The target was a cold shock domain-containing protein from Streptomyces.

Target sequence: MQEPRAKGLIQYYNVDRGYGFVIPYGSKDPIYFECTAFADGLKIVSEGQQVSFRIVLNDWRHVAEDIQP

Starting minibinder sequence: SNEERRAAYDFIKDIQELVKEAAEEEGSEESARKLYEALIKAPSEDSPEEIMEIAFKEIDKSSFSPRIKRRLKKKIRKHLKEALEEIARKLQ

This is the structural model for those sequences.
Amino acid sequence: MQEPRAKGLIQYYNVDRGYGFVIPYGSKDPIYFECTAFADGLKIVSEGQQVSFRIVLNDWRHVAEDIQP
Amino acid sequence: SNEERRAAYDFIKDIQELVKEAAEEEGSEESARKLYEALIKAPSEDSPEEIMEIAFKEIDKSSFSPRIKRRLKKKIRKHLKEALEEIARKLQ
């Protein structure tokens, strides 16, 4: 069962620590991601960049997965 | 400031990891989730000090034991000091 895809912006990306937050359009709730969620086609990652992603709830927080341009 | 904004996101992440560890120790994932939900809205609007205040309020309301609450607050204060030092260093 796949979660639906959302679209939004990369709100924060800490390259050195390999994590960040995306923000879905129409939401004020940033969603956590690790850099391992970037799809192969996402080569250049900048804050403010438009992306699509799935939102998955793990045991304790929402996480963005499969982040694509 | 951009340096303060970035420090706020990093600080929230550090708090979340500390709370997750405490929840695993006491088996209280609900408390960790509630704290996550309270903090996720803060990063772009609040300073690290304000973020700590939000975290302390949620910890006080949680079902964590008093010992764990004190340990969490102590560790969070340590991370706040580190965040503020980083901001100061980058703004020289």

All structures and binding effects described here were computed, not measured in a laboratory.

The first variant combined Y9F, K13H and E29K, and its predicted effect on binding was favorable. In helix 1, Phe9 gave up a hydrogen bond to target Gln11 but kept its aromatic neighbors, while His13 removed a positive charge near target Arg17. In helix 2, Lys29 turned a like-charge encounter with target Asp59 into a salt bridge. Better charge matching may have helped, though no mutation was isolated. This became the working design.

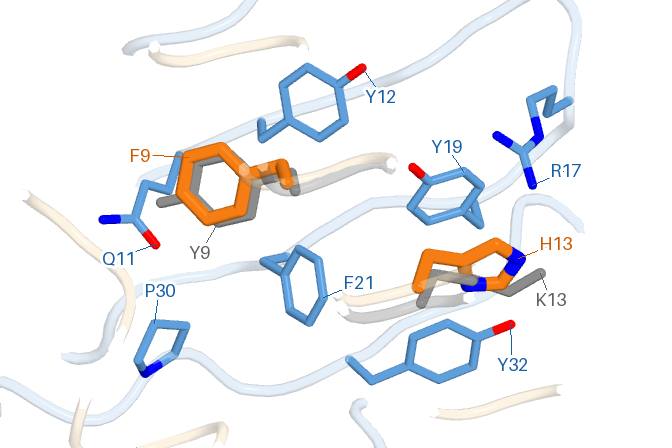
Y9F and K13H near target Gln11, Tyr12, Arg17 and Tyr19, with old side chains gray, new ones orange and target residues blue. These views use one predicted model apiece and draw its polar contacts as dashes; the text goes by what most predictions agree on, which may be fewer bonds.

The binder was changed by Y36W and S44N, with no net effect predicted. Trp36, in helix 2, reached target Phe21 and Tyr32 but lost the tyrosine's contact with Trp60 and hydrogen bond to Arg61. The loop residue Asn44 hydrogen-bonded to target Gln11. Gains and losses may have cancelled, and neither mutation was kept.

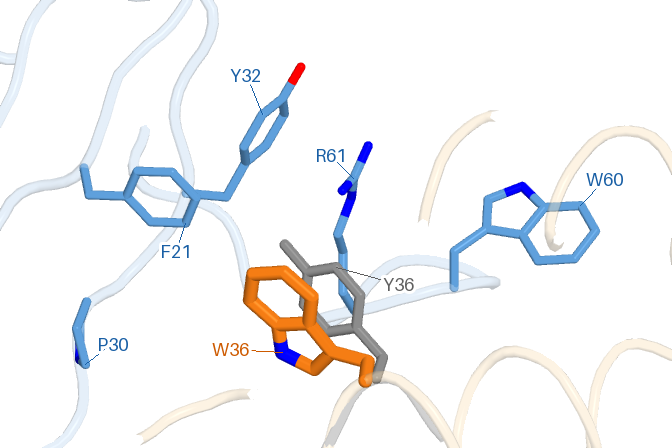
Y36W beside target Phe21, Tyr32, Trp60 and Arg61.

In the D10F variant, predicted recognition of the target was far poorer than in the working design. Asp10, in helix 1, had hydrogen-bonded to target Tyr12, Asn14 and Tyr19. The phenyl ring touched more residues but could make none of those bonds. The binder shifted, and its Arg5 lost hold of target Gln11 and Glu47. Bulk apparently could not replace this polar network.

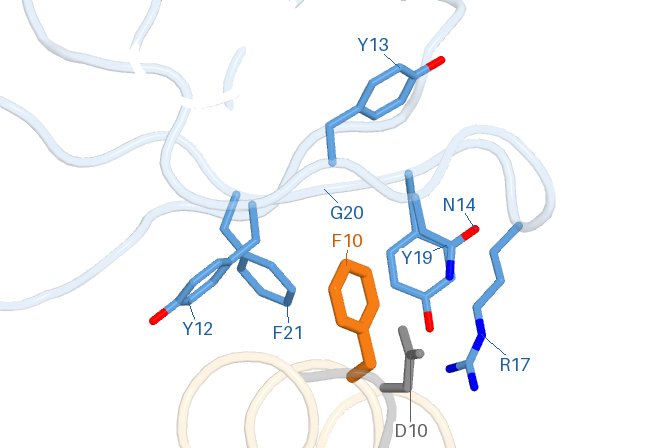
D10F among target Tyr12, Asn14, Arg17 and Tyr19.

With S44N alone, the binder was predicted to be on par with the working design. Asn44 again hydrogen-bonded to target Gln11, where serine had no steady partner. A bond from a loop may barely repay the cost of displacing water. It was not retained.

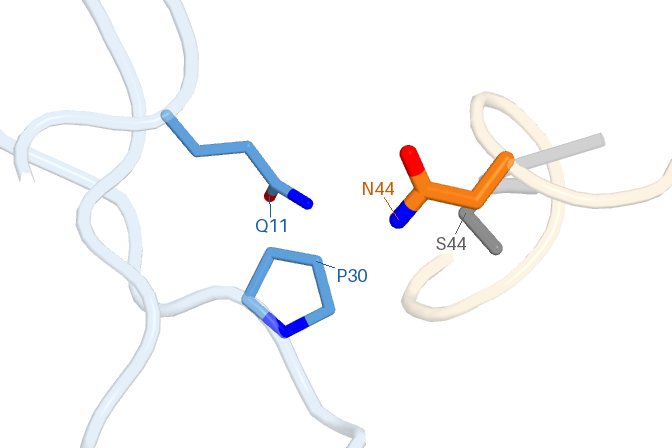
S44N near target Gln11 and Pro30.

For L84E, the computed effect on binding was null. Neither leucine nor glutamate at this helix 4 position made steady contact with the target, which probably explained the indifference. Leu84 stayed.

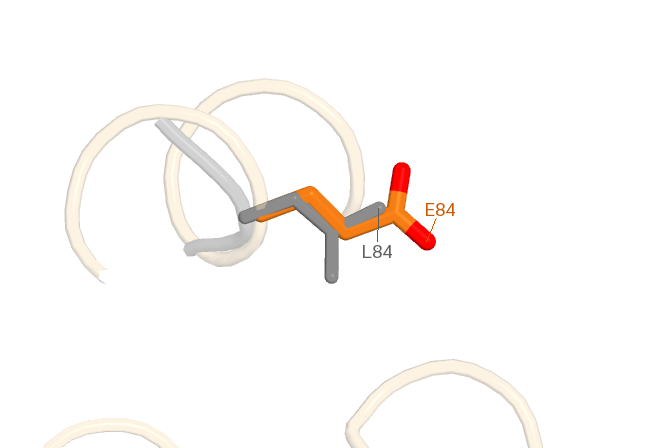
L84E, with no target residue close enough to draw.

Introducing H13Q, Q16L and R33L produced no net change in predicted binding. Gln13 still lay against target Tyr19 and Tyr32 and added a hydrogen bond to Arg61. Leu16 and Leu33 kept contact with target Trp60 but gave up hydrogen bonds to Arg61 and the Asp59 backbone, respectively. Those bonds appeared dispensable in this combination, which was set aside.

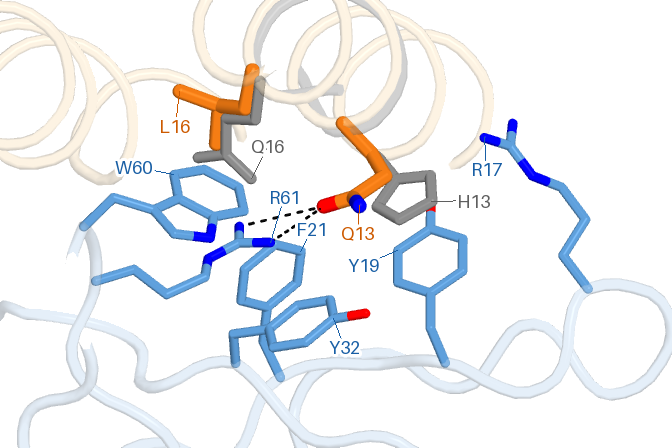
H13Q and Q16L near target Tyr19, Tyr32, Trp60 and Arg61.

In the Y36W and P43I variant, modelled recognition improved over the working design. Trp36 now spanned target Phe21, Tyr32, Trp60 and Arg61. Ile43, in helix 2, met target Phe21 and Pro30, where proline had made no steady contact, plausibly extending the hydrophobic interface. Since Y36W had brought no gain alongside S44N, the benefit probably came from Ile43 or from the pairing. Both mutations entered the working design.

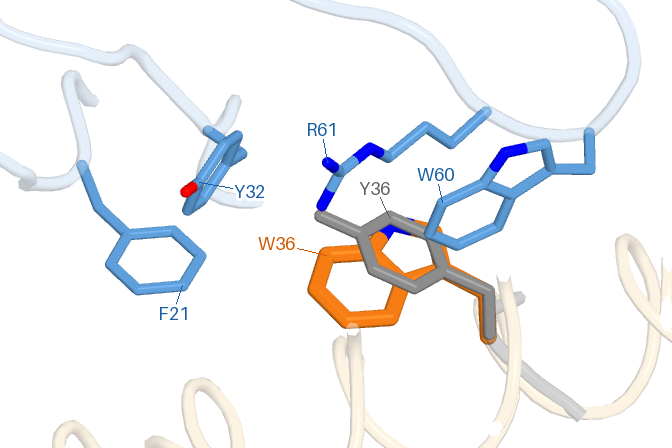
Y36W with target Phe21, Tyr32, Trp60 and Arg61.

R5Q, F9V and D10N together gave a far poorer predicted binder. All three lay in helix 1. Gln5 lost the salt bridge to target Glu47, the short Val9 no longer reached target Gln11 or Phe21, and Asn10 kept hydrogen bonds to target Asn14 and Tyr19 but not Tyr12. The penalty could not be assigned to any one loss, and the variant was dropped.

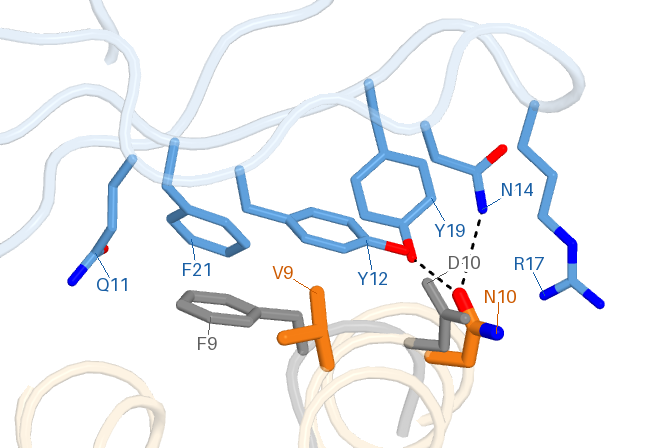
D10N and F9V near target Tyr12, Asn14, Tyr19 and Phe21.

Q16M had a neutral predicted effect on binding. This helix 1 position exchanged a hydrogen bond to target Arg61 for nonpolar contact with Trp60. The trade appeared even, so glutamine remained.

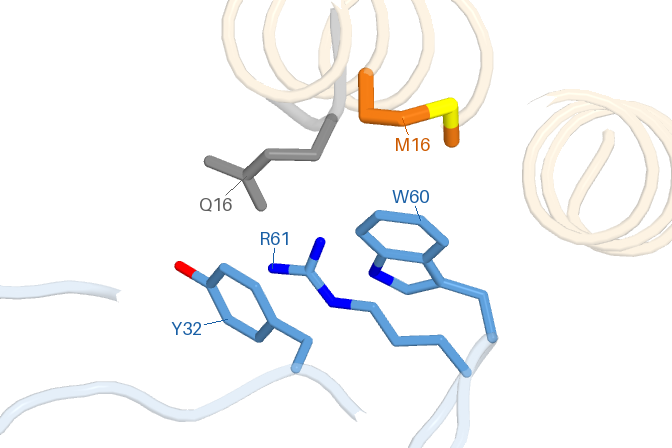
Q16M beside target Tyr32, Trp60 and Arg61.

The binder next received R6H, F9L and K20M, leaving computed binding about the same. His6 stayed against target Tyr12 and replaced the salt bridge to Glu47 with a hydrogen bond. Leu9 still reached target Tyr12 and Phe21, and Met20 lay against target Trp60 as lysine had. Preserving the main contacts probably made these mutations tolerable, but none was adopted.

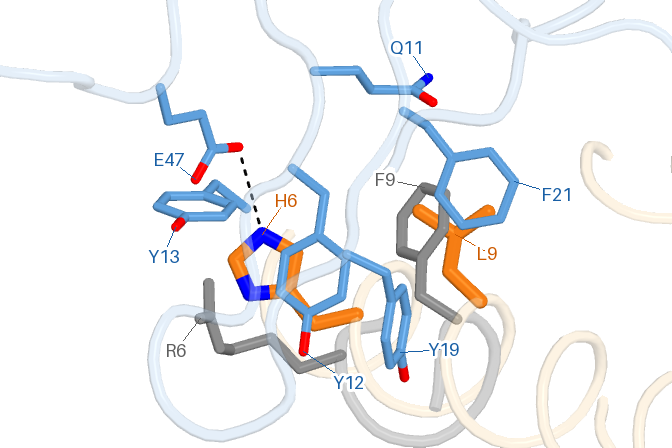
F9L and R6H near target Tyr12, Phe21 and Glu47.

In the K29F variant, predicted recognition roughly equalled that of the working design. Phe29 lost the salt bridge to target Asp59 but rested against both Asp59 and Trp60. Aromatic contact may have compensated for the lost charge pair. Lys29 was retained.

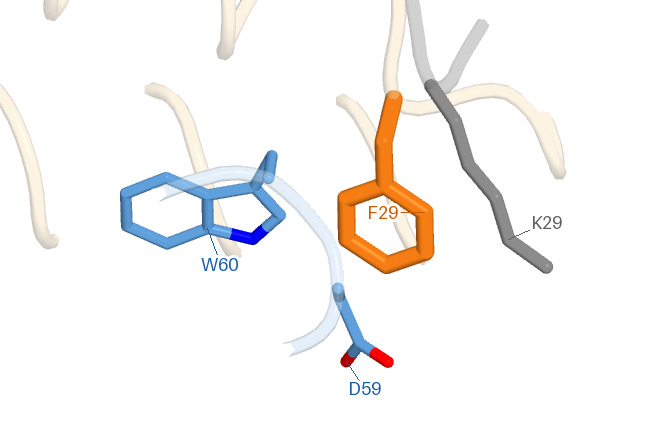
K29F beside target Asp59 and Trp60.

With F9Y, H13Y and W36R, the binder was expected to bind far more weakly. Tyr9 kept the phenylalanine's side-chain contacts, while Tyr13 touched target Arg17 but lost the histidine's hydrogen bond to Tyr32. Arg36 no longer reached target Phe21 or Tyr32 and placed a positive charge beside Arg61. Uncovering the aromatic patch was a plausible cause, though not an isolated one. The variant was discarded.

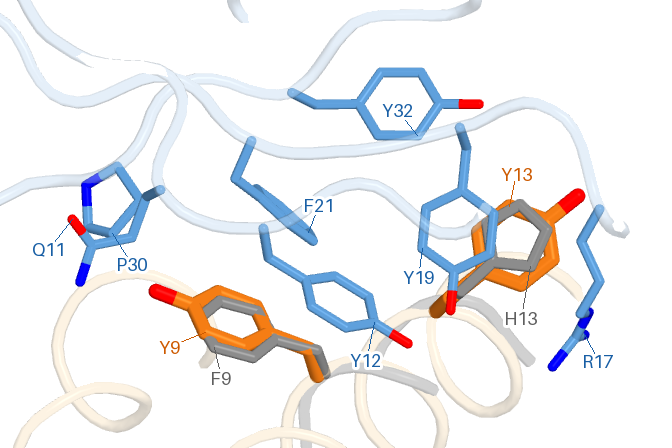
F9Y and H13Y near target Tyr12, Arg17, Tyr19 and Tyr32.

The modelled effect of A32M was null. Ala32, in helix 2, had only grazed target Trp60, and methionine made fuller contact. Elsewhere, binder Arg5 lost its salt bridge to target Glu47. The added packing brought no evident advantage, and alanine stayed.

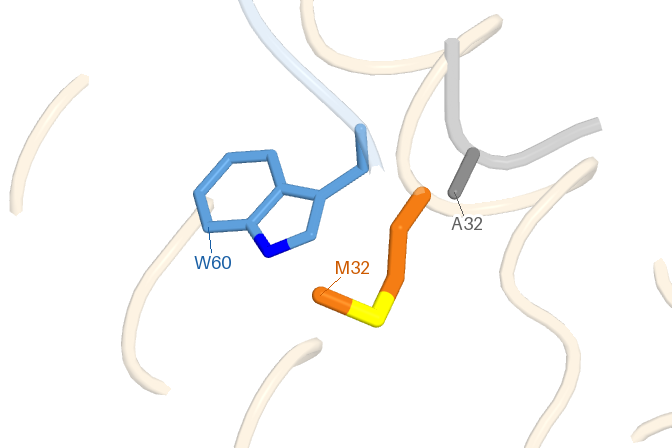
A32M next to target Trp60.

Adding the loop mutations S44N and D46Y left predicted binding essentially unchanged. Asn44 formed its usual hydrogen bond to target Gln11, while Tyr46, like the aspartate before it, found no steady partner. The loop seemed to contribute little and was left as it was.

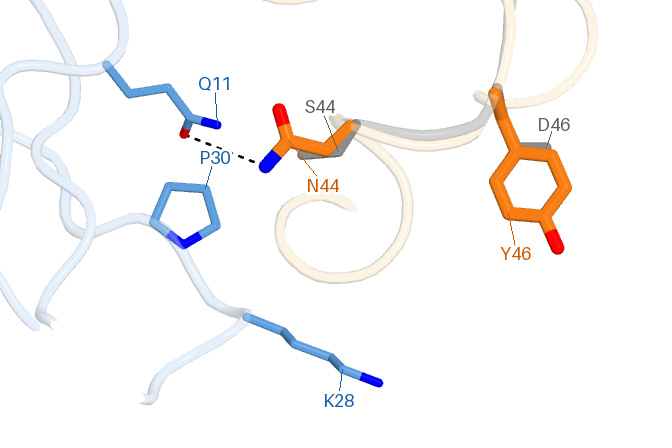
S44N and D46Y near target Gln11, Lys28 and Pro30.

In the H13D and W36E variant, computed recognition was far poorer than in the working design. Asp13 gained a salt bridge to target Arg17 but lost contact with Tyr32. Glu36 remained beside target Trp60 and Arg61 but lost Phe21 and Tyr32. The new charge pair apparently could not offset removing both rings from this aromatic surface. Neither mutation was kept.

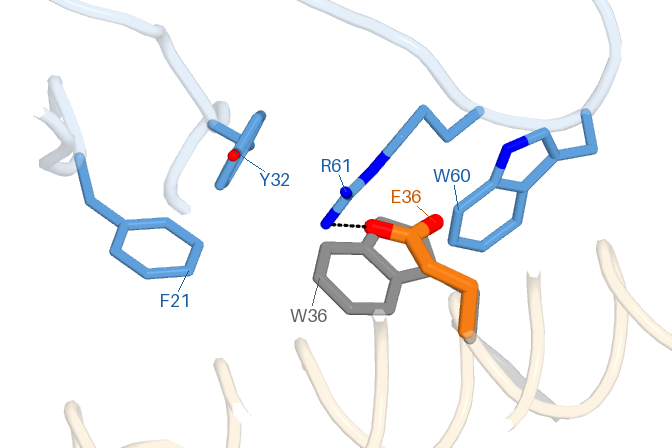
W36E near target Phe21, Tyr32, Trp60 and Arg61.

Q16G gave a better predicted binder than the working design. Gly16 lost the hydrogen bond to target Arg61 and only brushed Trp60 and Arg61. Elsewhere, binder Arg5 regained a hydrogen bond to the target's Gln11 backbone, and binder Asp10 settled against target Tyr12. Those changes had also accompanied Q16M, so the contacts did not explain the gain. Removing the side chain may have eased the fit, despite glycine's usual cost in a helix. Gly16 joined the working design.

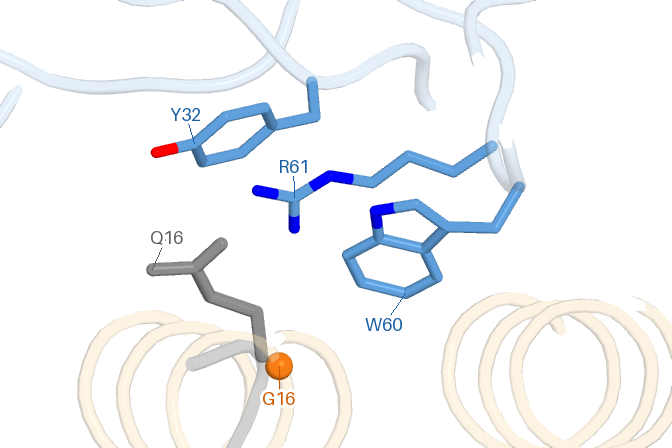
Q16G beside target Tyr32, Trp60 and Arg61.

A32L with I40F had a strongly unfavorable predicted effect. Leu32 kept contact with target Trp60. Phe40, in helix 2, stayed on target Phe21 but touched Pro30 instead of Asp29, and binder His13 lost its hydrogen bond to target Tyr32. Methionine had earlier been tolerated at binder position 32, so crowding by Phe40 was the likelier, though unproven, cause. The variant was dropped.

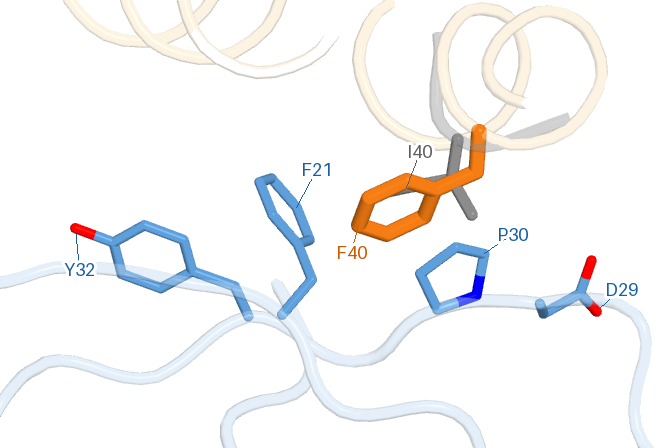
I40F near target Phe21, Asp29, Pro30 and Tyr32.

The binder was changed by R5A and A32S, with no net effect on modelled binding. Ala5 lost both the hydrogen bond to the target's Gln11 backbone and the salt bridge to Glu47, while Ser32 still touched target Trp60. Arg5 therefore seemed less important than its contacts suggested. The working design stood.

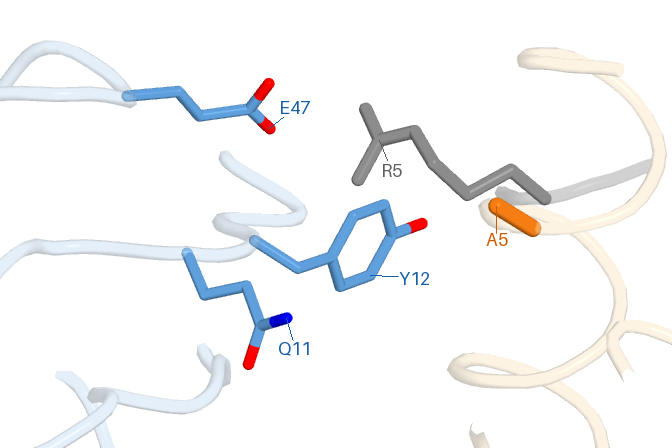
R5A near target Gln11, Tyr12 and Glu47.

In the F9L, A32F and I40P variant, predicted recognition was poorer than in the working design. Leu9 lost target Gln11, Phe32 lay against target Trp60 and Arg61, and Pro40 made no steady contact. Binder Trp36 also lost target Trp60, and binder Ile43 lost target Pro30. Proline may have distorted helix 2, although the bulky Phe32 could have contributed. These mutations were not adopted.

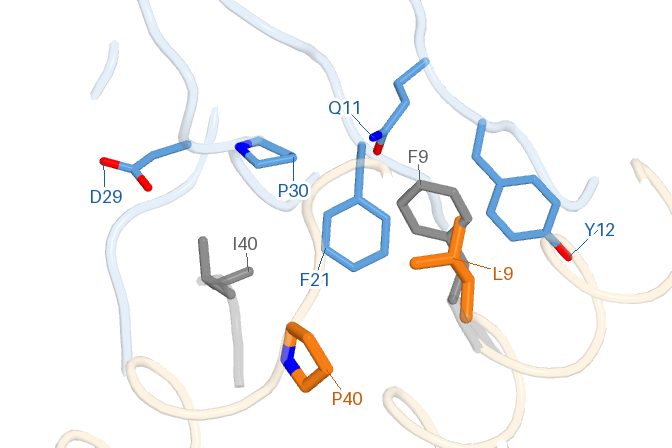
F9L and I40P near target Tyr12, Phe21, Asp29 and Pro30.

The best design overall carried Y9F, K13H, Q16G, E29K, Y36W and P43I. It was predicted to bind far better than the starting design, with a confidently modelled interface.

Final sequence: SNEERRAAFDFIHDIGELVKEAAEEEGSKESARKLWEALIKAISEDSPEEIMEIAFKEIDKSSFSPRIKRRLKKKIRKHLKEALEEIARKLQ

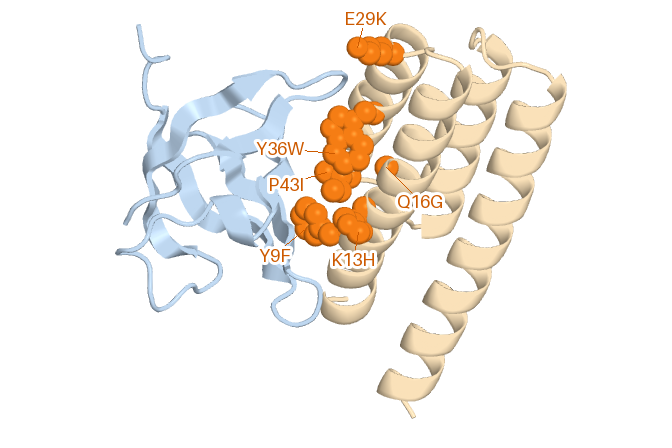
The final complex, with the target pale blue, the binder pale orange and side chains that differ from the start as orange spheres.

The predictions favored a binder that covered the target's aromatic surface with two helices. In helix 1, they favored Asp10 hydrogen-bonding to target Tyr12, Asn14 and Tyr19, and a sizeable hydrophobic residue at position 9, phenylalanine or leucine, against target Tyr12 and Phe21. Histidine or glutamine suited binder position 13, over target Tyr19 and Tyr32, and glycine did best at position 16. In helix 2, they favored Trp36 across target Phe21, Tyr32, Trp60 and Arg61, together with isoleucines at positions 40 and 43 against target Phe21. Binder position 29 accepted lysine or phenylalanine beside target Asp59, while mutations at positions 5, 44, 46 and 84 appeared to matter little.

The clearest thing to avoid was a bulky nonpolar residue at binder position 10. The predictions also disfavored combinations with valine at 9 and asparagine at 10, a charged residue at 36, or phenylalanine or proline at 40, although none of those mutations was tested alone.